Side-chain swaps in an antibody Fv modelled against Wsv483

A tryptophan, the only one in the target sequence, sits in the middle of a helical site on the putative protein Wsv483. No variant was tested in the laboratory: the structures and the effects described here were all computed.

Target: MAITYDEVWISTMREINICKDYIRNYEKKILSLEKELGIKASQLNEDMLKDKKIRKLYETKLALEREQERLKGLEELLK

Starting Fv: VH: QVQLQESGPGLVEPSGTLSLTCAVSGGSVTGGYYWTWVRQTPGTGLEWIGEIHLSENAKYNPSLKSRVTISVDKSKNQFSLKLSSVIAADTAAYYCARRSRKGHYLAYWGQGTLVTVSS VL: DIQMTQSPSSLSASVGDRVSITCRASQNIYGLLNWYQQKPGKAPKLLINAASTLASGVPSRVSGSGSGTDFTLTISSLQSEDFATYYCQQIDSLHKTFGQGTKVEIK

In silico complex, binder last:
């Protein structure tokens, strides 16, 4: 099936907005974990990752960064 | 700058056919845009009628689909609306518009033309 | 078909007021919603594309927000040129349905 530019724009914009929803959810999870642990995700180092809860914060930060990169890629498709 | 201008009879008899033409200037009907008709009454507000793109089948409002045809005349740089079997409820201001290729919005509108279905 | 419900149907406000208009979709439209402004005797004018993107030439006092089913158009400090009727339009489906409109009147 041939996909028109019109269909590509709509589907890409839908994916952008879904991606933004994921980003918002990860940001909320990071803030919640930072409050619980008393630590900022930006301050993590290798020694701290031995703690299971701190590792969860780190993994959530990585998921956020992956979604932010996906958003950038989707936005470039609309340029 | 693209400009759109509606024309056609302002009065149509019941059960007749409403027929409007939108003249496009400052641009081309073949320019890869969607050419749209919208109508408006104080009671119903804005109502999307349909749109056409030269590379695709026309798309119509389901409530009007059995009575509506939108077409393009490349040689006159125009697109048109025909609405058959009109009734009093079809009395409205009719607008033509150009829908963008990006964003799916109506950026350029005609001035609108009132069509009255006589009793 | 996706139904769009605006509220309020009308409101009265003074210059300088903060005004908010809401639009609710009958299903998730993934932020695919436009806002238009219409003044009497004129064709509608695009204000906001895809929930939050300001159209060219629209003053920054106008903003859009929302996702899913609930969307808001906000004018942070109403000016005399903002008294008009506002329409939302969903663009997620083939039938690009408009809301019924919200009239903003001078108090």
């Amino acid at each position: 099936m041939a996909i028109t530019y019109d269909e590509v724009w709509i589907s890409t914009m839908r994916e952008i907005n879904i991606c933004k929803d994921y980003i918002r959810n990860y940001e909320k999870k990071i803030l919640s974990l930072e409050k619980e642990l008393g630590i900022k995700a930006s301050q993590l180092n290798e020694d701290m990752l031995k703690d299971k809860k701190i590792r969860k914060l780190y993994e959530t930060k990585l998921a956020l960064e992956r979604e932010q990169e996906r958003l950038k890629g989707l936005e470039e498709l609309l340029k | 700058q693209v400009q759109l201008q509606e024309s056609g009879p302002g009065l149509v008899e019941p059960s007749g056919t409403l027929s409007l033409t939108c003249a496009v200037s400052g641009g081309s009907v073949t320019g890869g845009y969607y050419w749209t008709w919208v109508r408006q009454t104080p009671g119903t507000g804005l109502e999307w009628i349909g749109e056409i793109h030269l590379s695709e089948n026309a798309k119509y409002n389901p409530s009007l689909k059995s009575r509506v045809t939108i077409s393009v005349d490349k040689s006159k740089n125009q697109f048109s609306l025909k609405l058959s079997s009109v009734i009093a409820a079809d009395t409205a201001a009719y607008y033509c518009a150009r829908r963008s290729r990006k964003g799916h919005y109506l950026a350029y509108w005609g001035q609108g033309t009132l069509v009255t279905v006589s009793s | 078909d996706i139904q769009m419900t605006q509220s309020p149907s009308s409101l009265s406000a003074s210059v300088g007021d903060r005004v908010s208009i809401t639009c609710r979709a009958s299903q998730n439209i993934y932020g695919l919603l436009n806002w238009y402004q219409q003044k009497p005797g004129k064709a509608p004018k695009l204000l906001i594309n895809a929930a939050s993107t300001l159209a060219s030439g629209v003053p920054s006092r106008v903003s859009g927000s929302g996702s899913g089913t609930d969307f808001t158009l906000t004018i942070s400090s109403l000016q005399s040129e903002d008294f008009a009727t506002y329409y939302c339009q969903q663009i997620d489906s083939l039938h690009k349905t408009f809301g019924q409109g919200t009239k903003v009147e001078i108090k």

Numbering is sequential along each chain; binder residues are marked VH or VL, and unmarked residues belong to the target. Initially, VH Lys102, VH His104 and VL Ile91 lay against that tryptophan, Trp9. VH Arg99 and VH His104 engaged Asp6, while VL loops covered the stretch from Ile10 to Ile18.

Variant 1. In the predictions, swapping VH tyrosine 34 to leucine and VH arginine 101 to serine appeared to boost binding. Leucine only grazed Asp6, where the CDR-H1 tyrosine had packed, but the small CDR-H3 serine settled against Asp6, which arginine had hardly reached. VL Asp92 gained a backbone hydrogen bond to Arg14, while VL contacts with Asn17 and Met13 were lost. Neither swap could be credited alone, and both entered the running best.

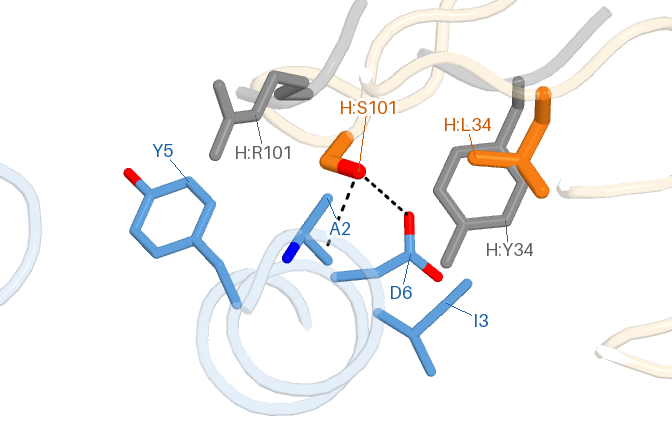
VH arginine 101 to serine and tyrosine 34 to leucine near Tyr5 and Asp6, with old side chains gray, new ones orange and target residues blue. The close-ups each come from a single predicted structure, whose polar contacts are dashed; the text counts only contacts that most of the models share.

Variant 2. Swapping VH serine 101 to arginine and VL tyrosine 30 to serine was expected to lower affinity sharply. Arginine formed a salt bridge with Asp6, but VH Glu51 and VH Glu56 brought like charges near it, and contacts with Trp9 and Ile10 thinned. The CDR-L1 tyrosine had covered Arg14, Asn17 and Ile18; serine lost Ile18, suggesting that the broad ring mattered.

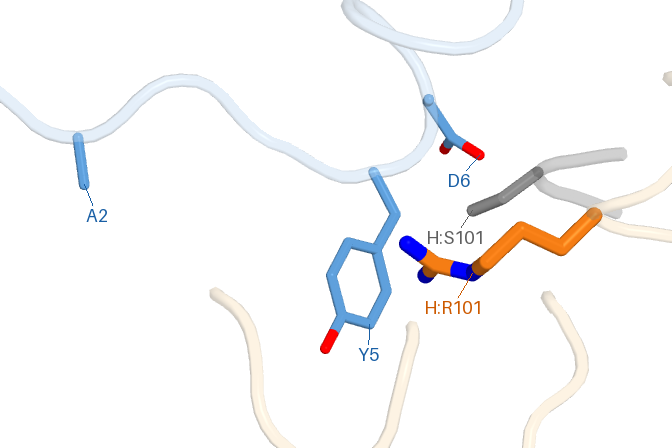
VH serine 101 to arginine beside Tyr5 and Asp6.

Variant 3. Against the running best, VH leucine 34 to asparagine with VH serine 101 to arginine was predicted to tie on binding. Asparagine, like leucine, merely brushed Asp6, and arginine rested on Tyr5 instead of Asp6. The same Trp9 and Ile10 contacts disappeared as in variant 2, pointing to the missing VL tyrosine as the likelier cause of that drop. Neither swap was kept.

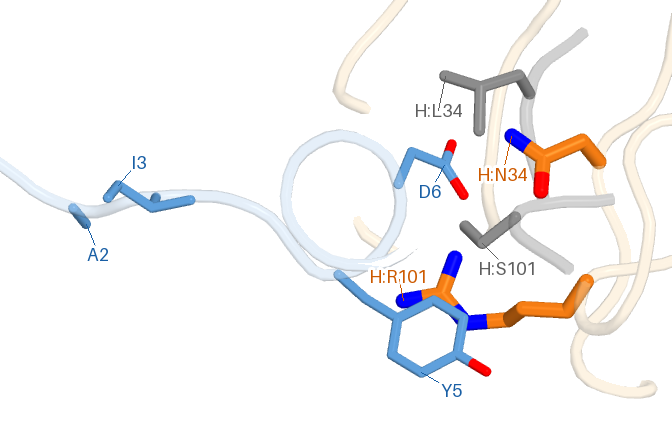
VH serine 101 to arginine and leucine 34 to asparagine near Tyr5 and Asp6.

Variant 4. As modelled, VH serine 101 to tryptophan with VH lysine 102 to leucine appeared to compromise binding severely. No reliable pose emerged, leaving the new contacts unknown. A bulky indole may have crowded Asp6, or branched leucine may have fitted Tyr5 and Trp9 less well than flexible lysine.

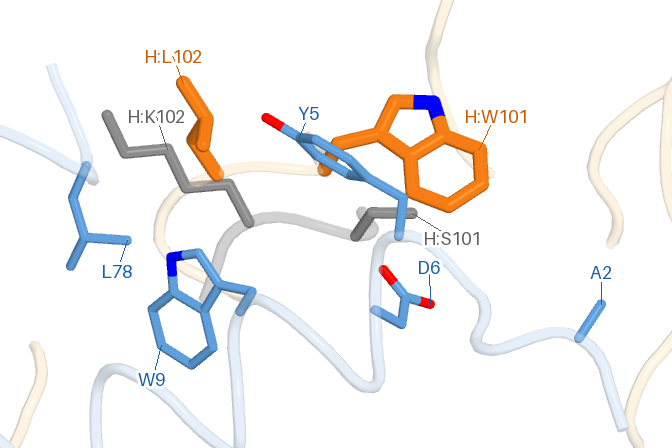
VH serine 101 to tryptophan and lysine 102 to leucine near Tyr5, Asp6 and Trp9.

Variant 5. Swapping VH lysine 102 to histidine and VL glycine 31 to threonine was expected to raise affinity. Histidine kept lysine's contact with Trp9 and added a hydrogen bond to Tyr5, as a polar ring can. Threonine packed against Asn17, which glycine had scarcely touched. Either gain could have contributed, and both swaps were carried forward.

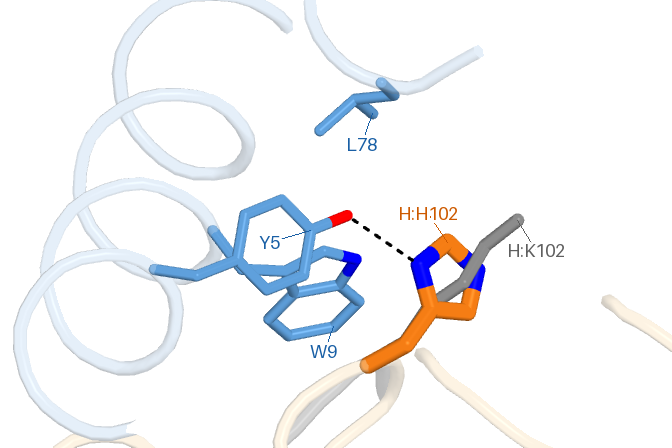
VH lysine 102 to histidine beside Tyr5 and Trp9.

Variant 6. Against the running best, VH histidine 102 to lysine with VH histidine 104 to leucine was predicted to lose on binding. Lysine gave up the Tyr5 hydrogen bond. Leucine still lay against Asp6, Trp9 and Ile10, but lacked histidine's hydrogen bonds to the Asp6 side chain and backbone. Packing alone seemed not to replace these polar contacts.

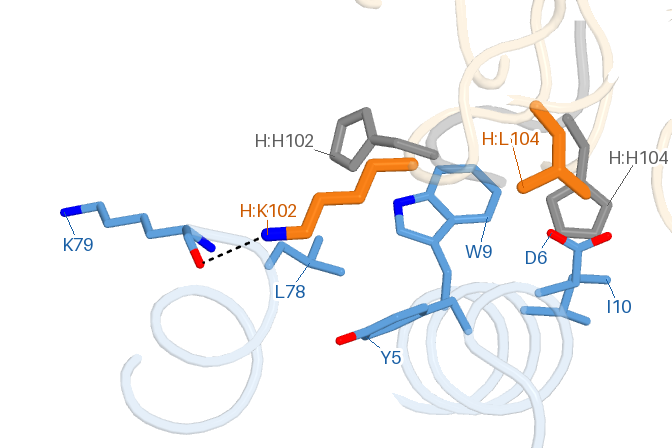
VH histidine 104 to leucine and histidine 102 to lysine near Tyr5, Asp6, Trp9 and Ile10.

Variant 7. In the calculations, VH histidine 53 to asparagine with VH arginine 99 to tryptophan appeared to weaken binding greatly. The Fv could not be placed with confidence. The CDR-H2 histidine had touched Ala2 and Ile3, while arginine had supplied a salt bridge to Asp6 that neutral tryptophan cannot make.

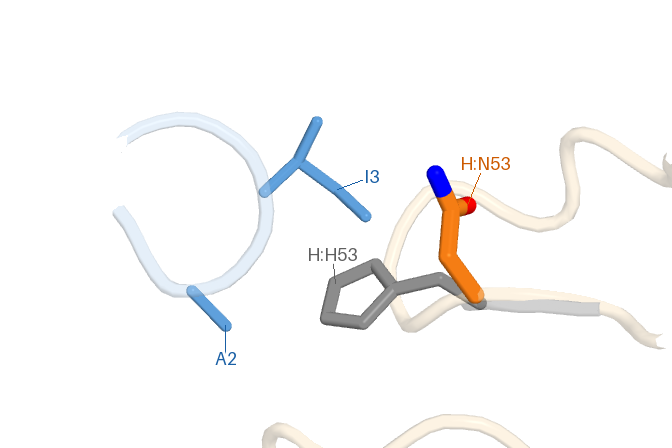
VH histidine 53 to asparagine near Ala2 and Ile3, laid onto the earlier pose.

Variant 8. Swapping VH arginine 99 to isoleucine and VL isoleucine 91 to phenylalanine was expected to cut affinity steeply. The binding position was again unresolved. The charge partner of Asp6 was gone, and phenylalanine may also have been too large for the space that CDR-L3 isoleucine filled beside Trp9.

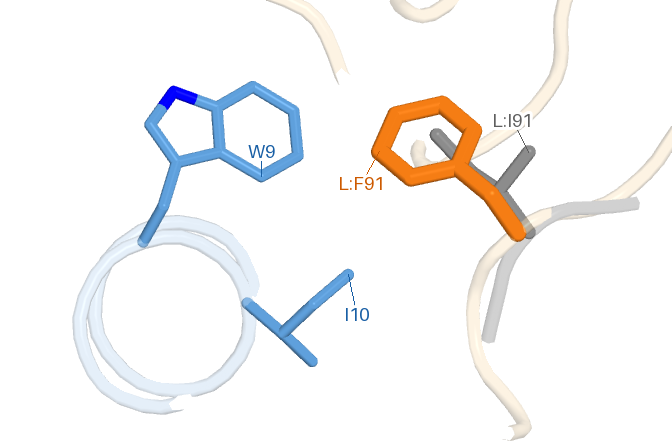
VL isoleucine 91 to phenylalanine near Trp9 and Ile10, laid onto the earlier pose.

Variant 9. Against the running best, VH histidine 102 to leucine with VH glycine 103 to phenylalanine was predicted to lose heavily. No dependable complex was obtained. Leucine could not hydrogen-bond to Tyr5, and replacing the glycine that skimmed Trp9 may have caused crowding or restricted the loop's backbone.

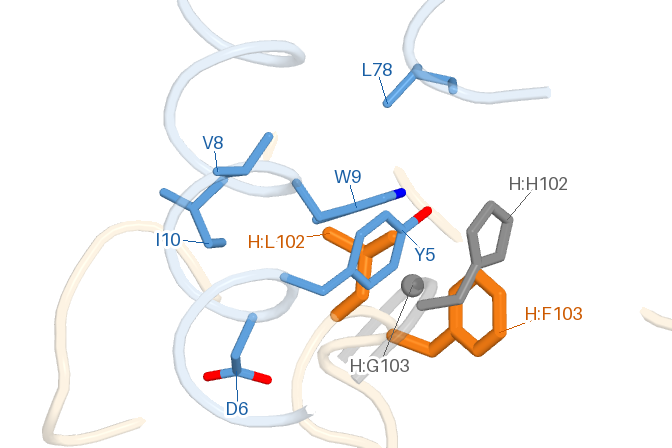
VH histidine 102 to leucine and glycine 103 to phenylalanine near Tyr5 and Trp9, laid onto the earlier pose.

Variant 10. As computed, VH arginine 99 to threonine with VH serine 101 to lysine appeared to damage binding badly. The pose was uncertain. Both original residues had engaged Asp6, by salt bridge and hydrogen bond respectively, and a positive charge two positions along apparently could not substitute. Every variant lacking VH Arg99 fared this way, although each carried a second swap.

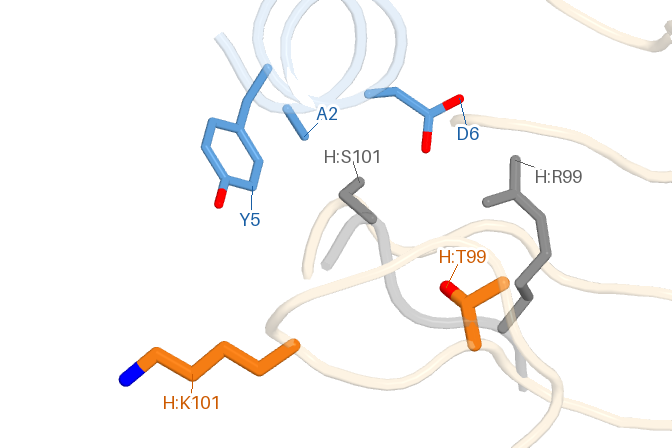
VH serine 101 to lysine and arginine 99 to threonine near Asp6, laid onto the earlier pose.

Variant 11. Swapping VH glutamate 56 to leucine and VH histidine 104 to phenylalanine was expected to reduce affinity drastically. No convincing arrangement was found. Glutamate had rested on Ile3; phenylalanine retained a ring at the centre of the interface but lacked the nitrogens suited to bonding with Asp6, a plausible cost.

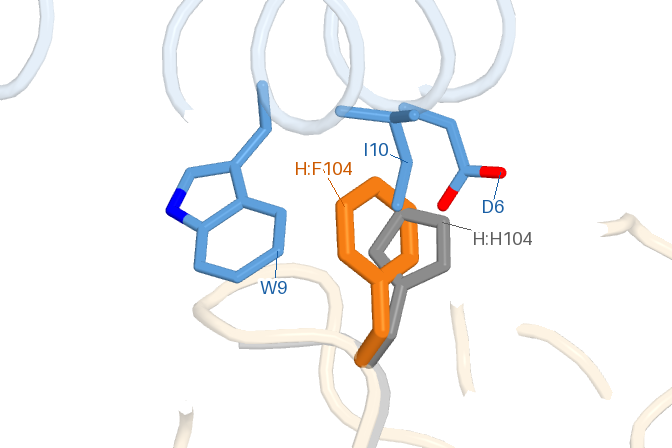
VH histidine 104 to phenylalanine near Asp6, Trp9 and Ile10, laid onto the earlier pose.

Variant 12. Against the running best, VH histidine 102 to tryptophan with VL leucine 32 to phenylalanine was predicted to fall far behind on binding. The chains had no trustworthy placement on the target. Both swaps enlarged residues touching Trp9, with leucine also covering Ile10 and Met13, so the pair may have overfilled a close fit.

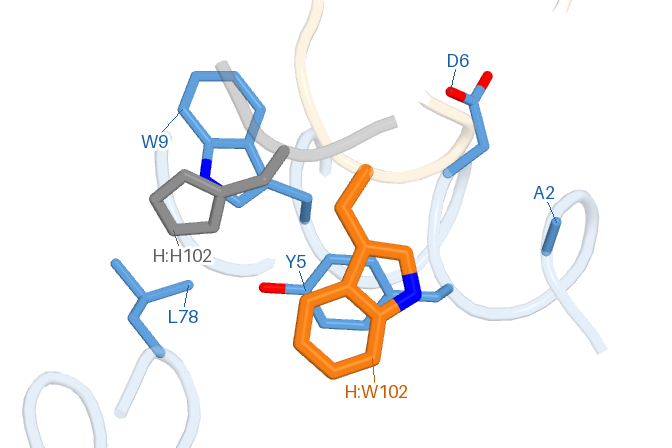
VH histidine 102 to tryptophan near Tyr5 and Trp9, laid onto the earlier pose.

Variant 13. In the predictions, VH histidine 53 to lysine with VL aspartate 92 to asparagine appeared to strengthen binding. Lysine made no persistent contact where histidine had met Ala2 and Ile3. Asparagine traded the Arg14 salt bridge for a hydrogen bond and kept the backbone bond. These contacts did not explain the gain, but suggested that VH His53 was dispensable and that Arg14 needed no acidic partner. Both swaps joined the running best.

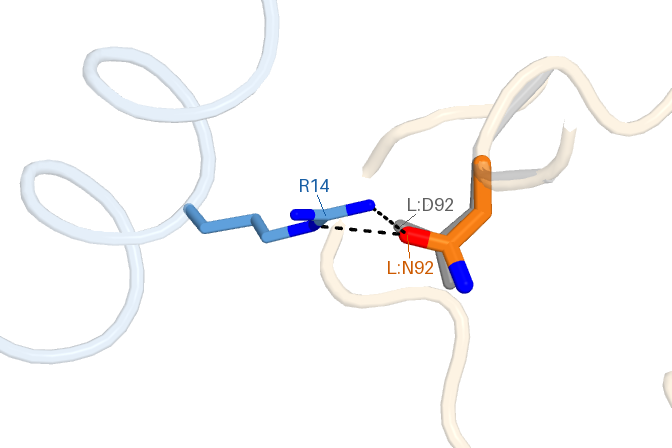
VL aspartate 92 to asparagine beside Arg14.

Variant 14. Swapping VH histidine 104 to arginine and VL tyrosine 30 to aspartate was expected to lower affinity greatly. No firm pose resulted. Although the new charges complemented Asp6 and Arg14 in principle, the swaps removed two rings that had each covered three target residues, and shape may have mattered more than charge.

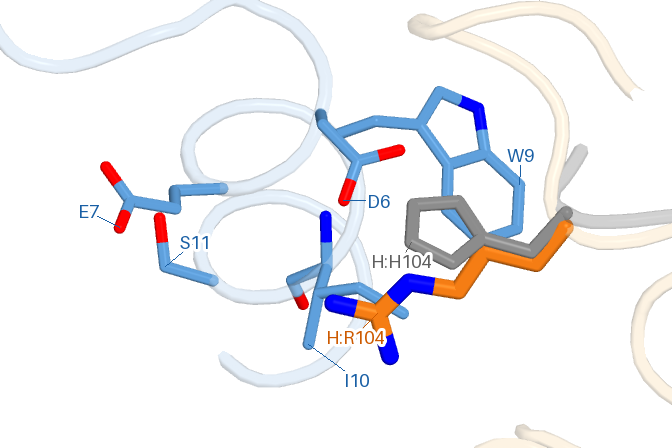
VH histidine 104 to arginine near Asp6, Trp9 and Ile10, laid onto the earlier pose.

Variant 15. Against the running best, VH serine 101 to phenylalanine with VL asparagine 92 to isoleucine was predicted to lose by a wide margin. Phenylalanine packed against Tyr5 and Asp6 without serine's hydrogen bond, and VH His102 lost Tyr5. Isoleucine abandoned both bonds to Arg14 and only brushed Ile10. A new hydrogen bond from VL Thr31 to Asn17 apparently could not compensate.

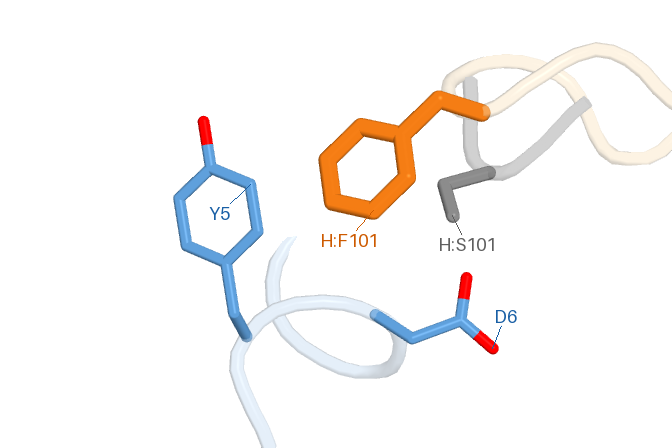
VH serine 101 to phenylalanine beside Tyr5 and Asp6.

Variant 16. As modelled, VH leucine 34 to alanine with VH serine 101 to glycine appeared to compromise binding. Alanine lost leucine's faint contact with Asp6, and glycine only skimmed the surface serine had held. Both VH Ser101's and VH His104's hydrogen bonds to the Asp6 side chain vanished, which probably outweighed a new salt bridge from VH Lys53.

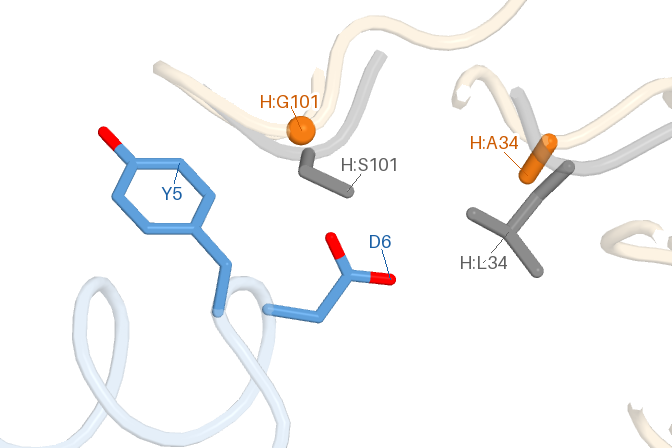
VH serine 101 to glycine and leucine 34 to alanine near Tyr5 and Asp6.

The best design overall was variant 13, carrying VH Leu34, VH Lys53, VH Ser101, VH His102, VL Thr31 and VL Asn92. Its predicted binding was far better than the starting Fv's, with moderate confidence in the interface.

Final Fv: VH: QVQLQESGPGLVEPSGTLSLTCAVSGGSVTGGYLWTWVRQTPGTGLEWIGEIKLSENAKYNPSLKSRVTISVDKSKNQFSLKLSSVIAADTAAYYCARRSSHGHYLAYWGQGTLVTVSS VL: DIQMTQSPSSLSASVGDRVSITCRASQNIYTLLNWYQQKPGKAPKLLINAASTLASGVPSRVSGSGSGTDFTLTISSLQSEDFATYYCQQINSLHKTFGQGTKVEIK

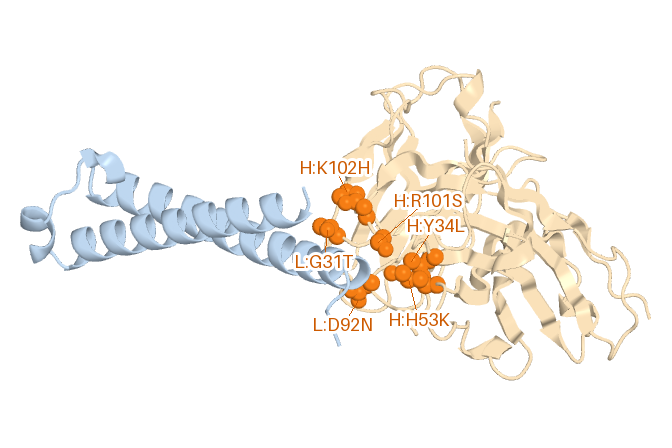
The final complex, with the target pale blue, the binder pale orange and side chains that differ from the start as orange spheres.

Because swaps came in pairs, preferences at single positions remained inferences. The predictions favored a polar network around Asp6: a salt bridge from VH Arg99 and hydrogen bonds from VH His104 and a small VH Ser101, though arginine was tolerated there in one pairing. They favored VH His102 bridging Tyr5 and Trp9, and medium-sized aliphatic side chains at VL Leu32 and VL Ile91 against Trp9. Farther along the helix, they favored the broad ring of VL Tyr30 over Arg14, Asn17 and Ile18, VL Thr31 against Asn17, and a hydrogen-bonding side chain such as VL Asn92 for Arg14. They disfavored removing the partners of Asp6, replacing hydrogen-bonding groups with hydrocarbon, shrinking VL Tyr30 and adding large aromatic rings around Trp9.